# Shaping a nanobody for a helix-turn-helix protein

The target is a DNA-binding helix-turn-helix protein from Weissella, possibly a single domain of it.

Target sequence: MQLGEKITKLRQKMRMNQGEFARLIHVHQSTVSRYERNHIRPDTDTLLILSSLAEVSIHEFLSNRGE

The binder is a nanobody (VHH), which starts as: QVQLVESGGGLVQAGDSLRLACAASGITSRIKVVGWFRQAPGKEREYIARIILIPGVTYYADSVKGRYTISRDNAKNTAYLQMNSLKPEDTANYYCAASRRVLPDGRPEDYDYWGQGTQVTVSS

Predicted complex (target, then binder):
Amino acid sequence: MQLGEKITKLRQKMRMNQGEFARLIHVHQSTVSRYERNHIRPDTDTLLILSSLAEVSIHEFLSNRGE
Amino acid sequence: QVQLVESGGGLVQAGDSLRLACAASGITSRIKVVGWFRQAPGKEREYIARIILIPGVTYYADSVKGRYTISRDNAKNTAYLQMNSLKPEDTANYYCAASRRVLPDGRPEDYDYWGQGTQVTVSS
């Protein structure tokens, strides 16, 4: 599973739209959309927040393994 | 049917530390977030901090960053607010609040349950 899809699944599990999720991780809504489409990669600080929310290490969050 | 009871408030001197507790009872398994707010006389309620209880991700308002720490003990259904380097400006009634869903920010209108508050007074 690519990183963008993992971010989409995390956001949906938390029952948030992209705007709400953007506020939770301190980015603009368009940035969340670009993450989810694999157009850009999150920086390290954002990856730390995302992996914490997903309850995995950064290494596991970045791996291409499926769920 | 969730009740929140704050404790640990009191009168302290500037520079002191104080630890507040928020004990939850009732149907607590549905609580996802605990937050802390404060209200000084004549002012609007101010967001301080919140914690997503699982997995323990924390957020802080800029006004308290570096001085306050939010934590929780899920086994005791209790959240804590450690307040260090207290200033007279921190004088306020402190409220804990709880939400049944993870919240994107610190808006007080998004919280489902509220405690009655505990007073913190910081003298100079």

The site combines hydrophobic target residues (M14, L24 and L53 in helices, M16 in a loop) with charged ones such as E20, R23 and E55. The nanobody meets it mainly through its CDR2 and CDR3 loops. Numbering is sequential along each chain, with no antibody scheme.

None of these binders has been made or tested; structures and outcomes alike are predictions. Each design adds substitutions to the parent sequence, the best binder so far.

## CDR3 and CDR2 around target M16 and L24

The first design is R50→M/P104→M. Binder R50, in CDR2, only grazes target L24, while P104, in CDR3, rests against target M16, E20 and R23. The design ranks far worse than the parent sequence, and the model cannot place it reliably. Methionine is much more flexible than proline, so CDR3 may lose its shape, though either substitution could be responsible.

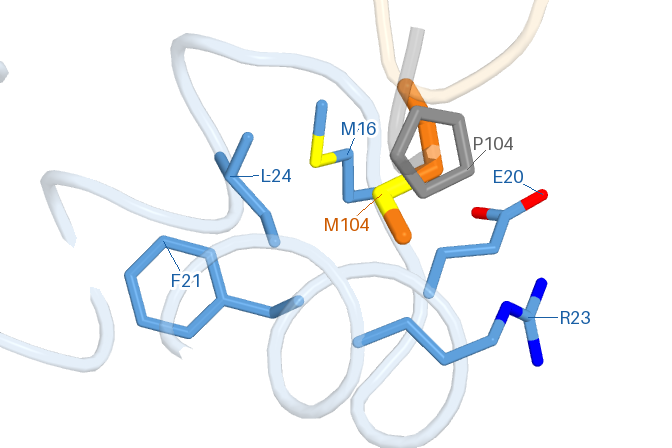
P104→M near target M16, E20 and R23, with the old side chain gray, the new one orange and target residues blue. Dashes in these pictures mark polar contacts in a single prediction; the description keeps to bonds found in a majority of the models.

In I52→A/V102→I, one side chain shrinks and another grows. CDR2's I52 lightly touches target L24 and L53, and CDR3's V102 lies against target M14 and M16. By the model, this design is far less likely to bind. No clear binding mode emerges, perhaps because hydrophobic packing depends on size as well as greasiness.

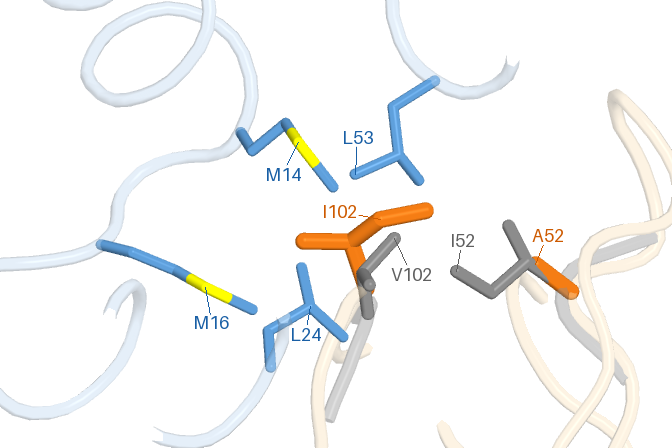
V102→I and I52→A laid onto the parent's pose, near target M14, M16, L24 and L53.

Next comes K32→R/I54→N/L103→Y. CDR1's K32 has no stable target contact, CDR2's I54 brushes target E55, and CDR3's L103 skims target M16 and L24. The design is inferior by the score, and its placement is uncertain. Such faint original contacts do not explain the drop.

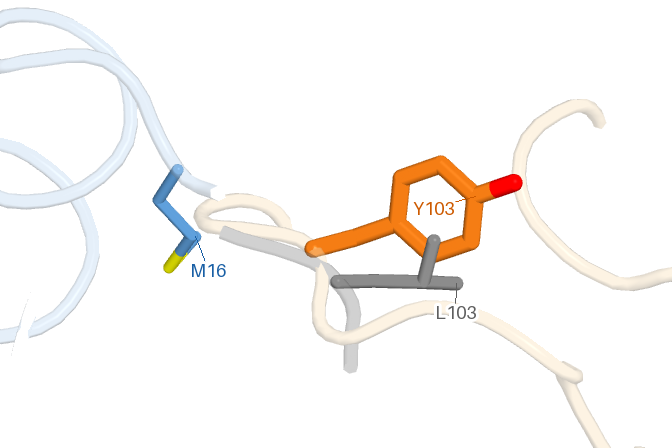
L103→Y beside target M16.

Y59→W/P104→Y puts larger rings in both loops. CDR2's Y59 leans on target L24 and hydrogen-bonds to its backbone, while binder P104 meets target M16, E20 and R23. This pair ranks far worse, with no dependable complex. Tryptophan lacks tyrosine's hydroxyl, and tyrosine lacks proline's backbone constraint; either loss could matter.

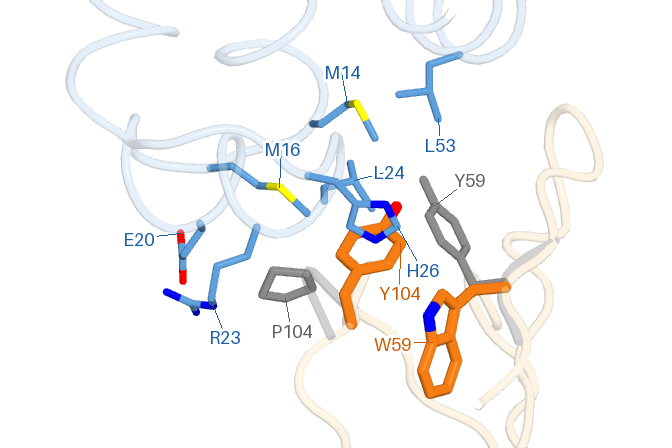
P104→Y and Y59→W overlaid on the parent's pose, with target M16, E20, R23 and L24.

V57→L/R101→M/P104→S alters the same proline, along with CDR2's V57, which sits against target S52 and L53, and CDR3's R101, which just reaches target E20. The result is less likely to bind, by the model, and its contacts are unresolved. Losing the proline ring, or a positive charge near the target's glutamate, may contribute.

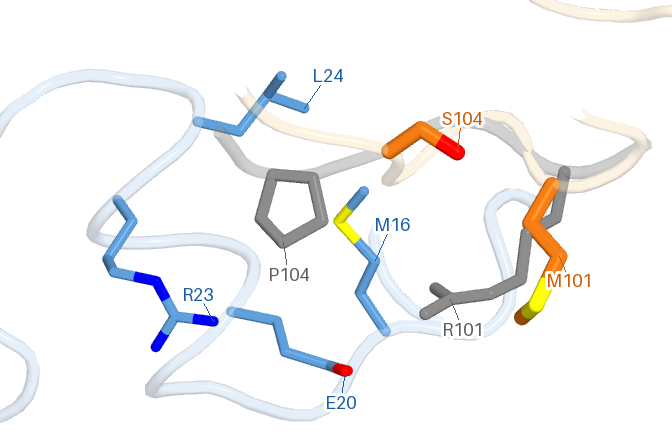
P104→S and R101→M on the parent's pose, near target M16, E20 and R23.

R50→K/L103→I keeps the charge at one position and the hydrophobicity at the other. Both old residues graze target L24, and L103 also skims target M16. The design ranks worse and finds no settled orientation. These marginal contacts offer little explanation.

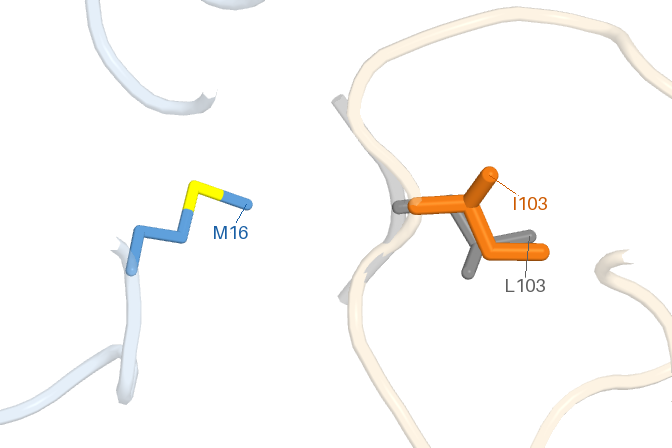
L103→I laid onto the parent's pose beside target M16.

## The charged rim: target E20, R23 and E55

In P55→N/D105→E, the CDR2 proline originally rests on target E55, and the CDR3 aspartate forms a salt bridge with target R23. By the score, the design is far inferior, and it has no trustworthy placement. Glutamate holds the same charge farther out, which might spoil the bridge, while asparagine might loosen CDR2.

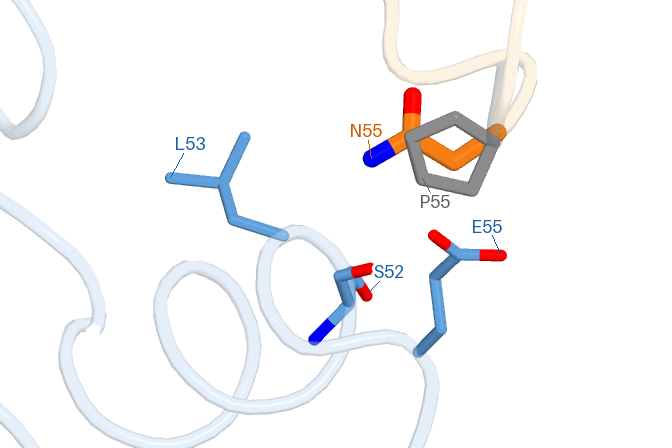
P55→N on the parent's pose, with target S52, L53 and E55.

I52→V/P55→A trims two CDR2 residues, the first lightly touching target L24 and L53, the second lying against target E55. It ranks far worse. The model settles on no arrangement, but smaller side chains and a freer backbone could leave the loop fitting poorly.

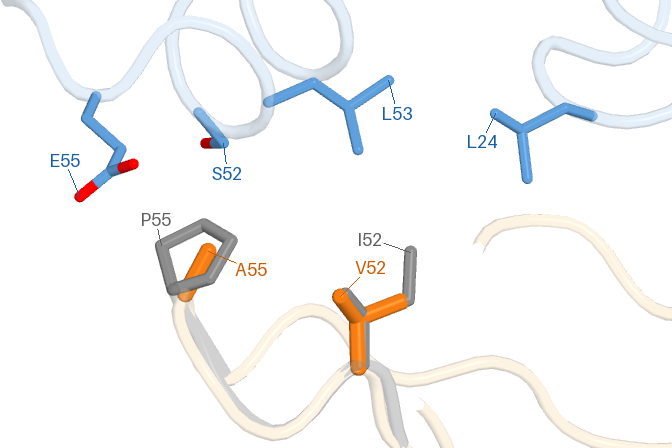
P55→A and I52→V overlaid on the parent's pose, near target L24, L53 and E55.

I54→S/L103→F/P104→I changes binder I54, at the fringe of target E55; L103, at the fringe of target M16 and L24; and the proline against target M16, E20 and R23. The model finds it far less likely to bind and leaves its position uncertain. Extra bulk at adjacent CDR3 positions may be hard to accommodate.

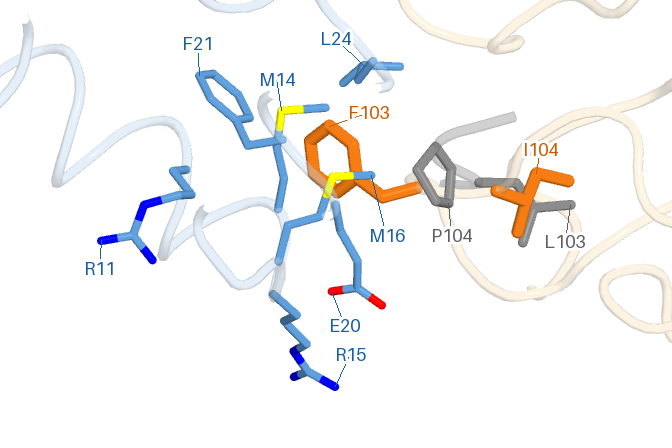
L103→F and P104→I on the parent's pose, near target M14, R15, M16 and E20.

I52→V/R101→K shortens two side chains with only glancing contacts, to target L24 and L53 and to target E20 respectively. The design is far inferior by the score, without a reliable complex. The contacts do not account for so large a fall; these residues may help shape their loops.

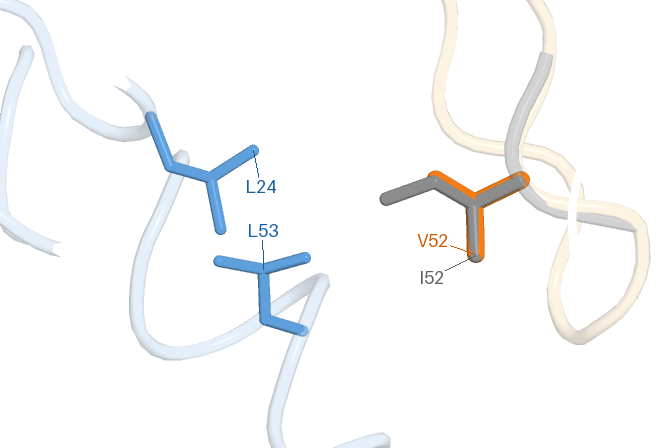
I52→V laid onto the parent's pose, with target L24 and L53.

I52→T/D105→E makes the isoleucine near target L24 and L53 polar and lengthens the aspartate paired with target R23. This combination ranks far worse, and no convincing fit appears. A hydroxyl may suit those leucines poorly, or the longer acid may misalign the salt bridge.

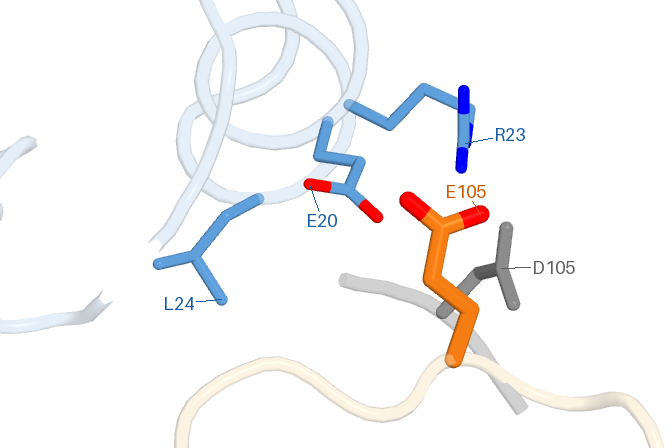
D105→E on the parent's pose, near target E20, R23 and L24.

## The helical face at target L24 and L53

V57→I/Y59→Q/L103→Y involves both loops. Binder V57 lies on target S52 and L53, Y59 contacts target L24 and hydrogen-bonds to its backbone, and L103 skims target M16 and L24. By the model, this design is far more likely to bind, and it becomes the parent sequence.

The nanobody shifts on the target. Its I57 now lies against target L24 and L53, and Q59 keeps contact with target L24 without the hydrogen bond. Binder Y103 rests on target M14 and R15 and hydrogen-bonds to that arginine. Elsewhere, binder K32 gains a salt bridge to target E55, P55 moves from target E55 to S52, P104 trades target R23 for R15, and V102 leaves target M16.

Isoleucine plausibly fills more of the hydrophobic face, while tyrosine offers a ring for packing and a polar tip. Yet L103→Y also appears in an earlier, lower-ranked design, so its value may depend on its partners. No substitution can take sole credit.

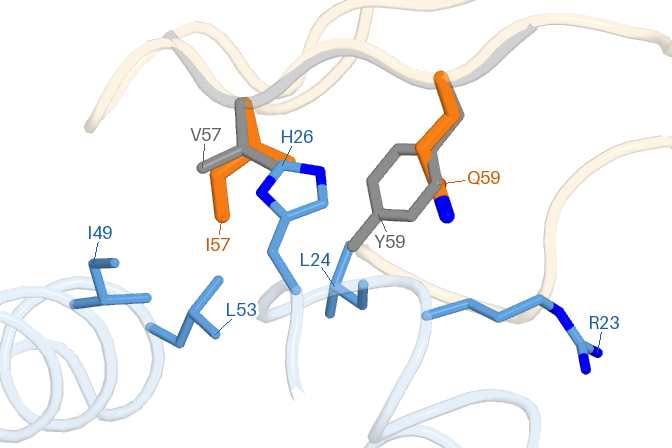
V57→I and Y59→Q near target L24, H26 and L53, with the old binder laid onto the new pose.

On this parent, P55→N/T58→A replaces the proline against target S52 and a CDR2 threonine that brushes target H26. It ranks far worse and cannot be placed with confidence. As with the other replacements of binder P55, lost loop rigidity is a possible cause.

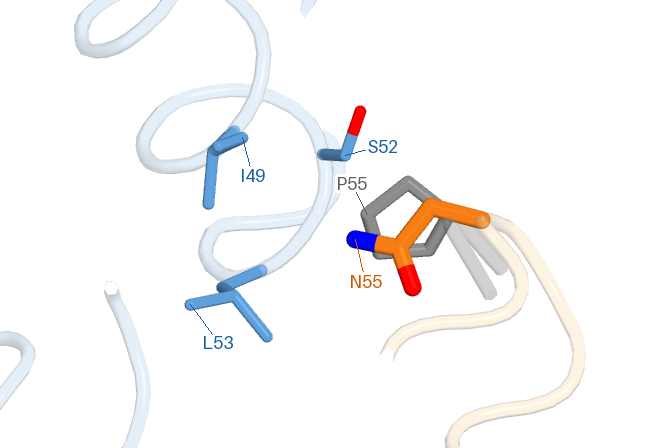
P55→N on the parent's pose, with target I49, S52 and L53.

K32→R/I57→L changes the lysine paired with target E55 and the isoleucine against target L24 and L53. The design is superior by the score, and both substitutions carry forward into the parent sequence.

Binder R32 keeps the salt bridge, lies along target E55 and adds a hydrogen bond to the backbone of target L53. Binder L57 retains both leucine contacts and reaches target I49. Binder P55 also meets target I49, and T58 gains a backbone hydrogen bond to target H26. Arginine's broad head can serve several partners, and leucine's branching may fit this surface better. Both residues occur in lower-ranked designs made from the starting sequence, so any benefit may depend on the shifted pose or on the accompanying substitutions.

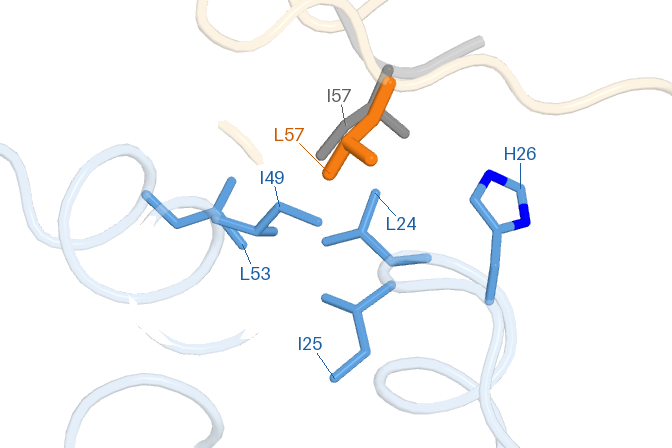
I57→L among target L24, I25, H26, I49 and L53.

## Across the site, from target H26 to R15

I52→R/I54→Y/T58→Q enlarges three CDR2 residues. Binder I52 now rests on target L24, I54 grazes target S52, and T58 has its backbone hydrogen bond to target H26. The design is far less likely to bind, by the model, and its geometry is uncertain. A charge against the target's leucine may be costly, as may crowding.

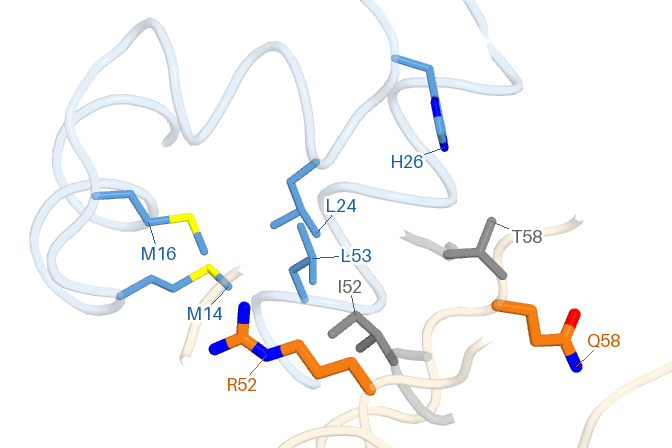
I52→R and T58→Q near target M16, L24, H26 and L53.

In R50→M/L57→A/Y103→F, the old arginine only skims target M16 and L24. The leucine covers target L24, I49 and L53, and the tyrosine lies on target M14 and R15, hydrogen-bonding to the latter. By the score this is far inferior, with no well-defined complex. Alanine probably gives up packing, and phenylalanine has no hydroxyl to offer.

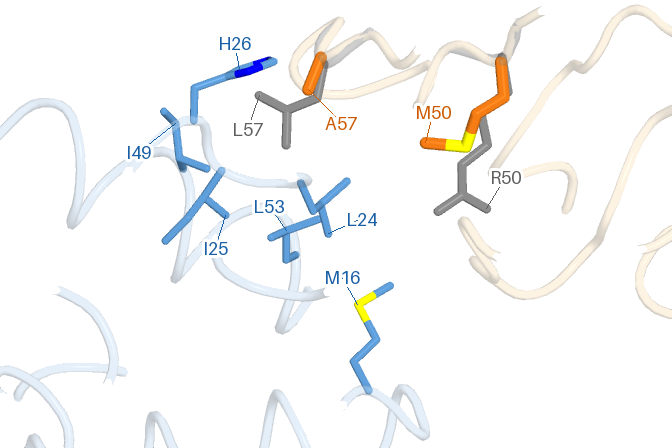
L57→A and R50→M on the parent's pose, near target M16, L24, I49 and L53.

I52→T/Y103→S/P104→D puts small polar groups where the binder meets target L24 (through I52), M14 and R15 (through Y103), and R15, M16 and E20 (through P104). It ranks far worse, and its contacts cannot be read reliably. Lost nonpolar surface is a likely factor, and aspartate may repel target E20.

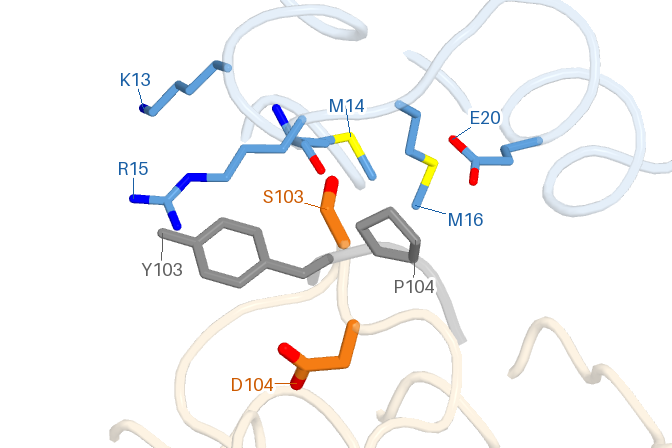
P104→D and Y103→S overlaid on the parent's pose, with target M14, R15, M16 and E20.

R50→I/I52→M/Q59→W reworks the surroundings of target L24, which binder R50 brushes and binder I52 and Q59 press against. The model rates it far less likely to bind and gives no firm placement. Added hydrophobicity apparently is not enough, and tryptophan may be too large here.

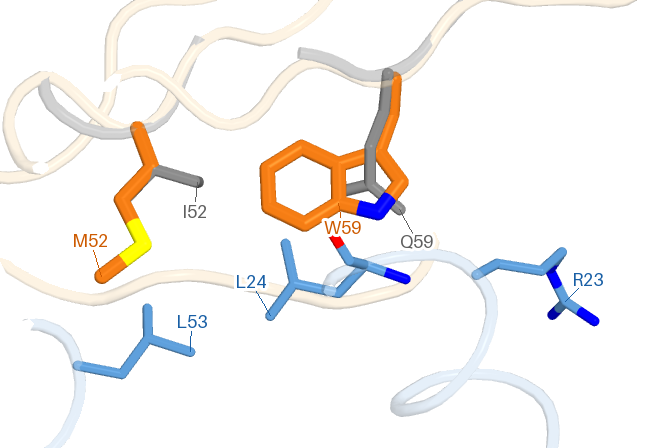
Q59→W and I52→M on the parent's pose, near target R23, L24 and L53.

## The whole interface

The best design is K32→R/V57→L/Y59→Q/L103→Y relative to the starting sequence. It ranks far better than the start, and its interface is confidently predicted.

Final sequence: QVQLVESGGGLVQAGDSLRLACAASGITSRIRVVGWFRQAPGKEREYIARIILIPGLTQYADSVKGRYTISRDNAKNTAYLQMNSLKPEDTANYYCAASRRVYPDGRPEDYDYWGQGTQVTVSS

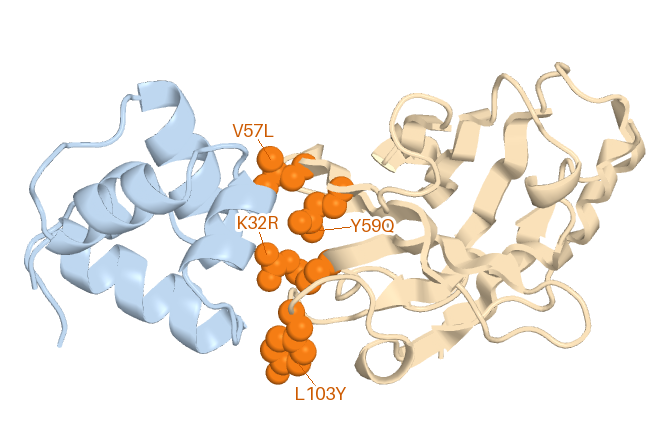
The final complex, with the target pale blue, the binder pale orange and side chains that differ from the start as orange spheres.

The predictions favor a binder that covers the target's hydrophobic face with closely fitting side chains: leucine at binder position 57 against target L24, I49 and L53, with binder I52 and Q59 also on target L24. At the edges they favor polar partners, namely arginine at binder position 32 for target E55 and the L53 backbone, and a backbone hydrogen bond between binder T58 and target H26. In CDR3, valine at 102 meets target M14, and tyrosine at 103 supplies both packing and a hydrogen bond at target R15.

They also favor keeping the binder's prolines: P55 against target I49 and S52, and P104 against target R15, M16 and E20. Every design that replaces either proline, or binder R50 or I52, ranks worse, although none changes one alone. With that caveat, the predictions argue against loosening the loops, shrinking binder positions 57 and 103, or adding new charge or tryptophan-sized bulk against target L24.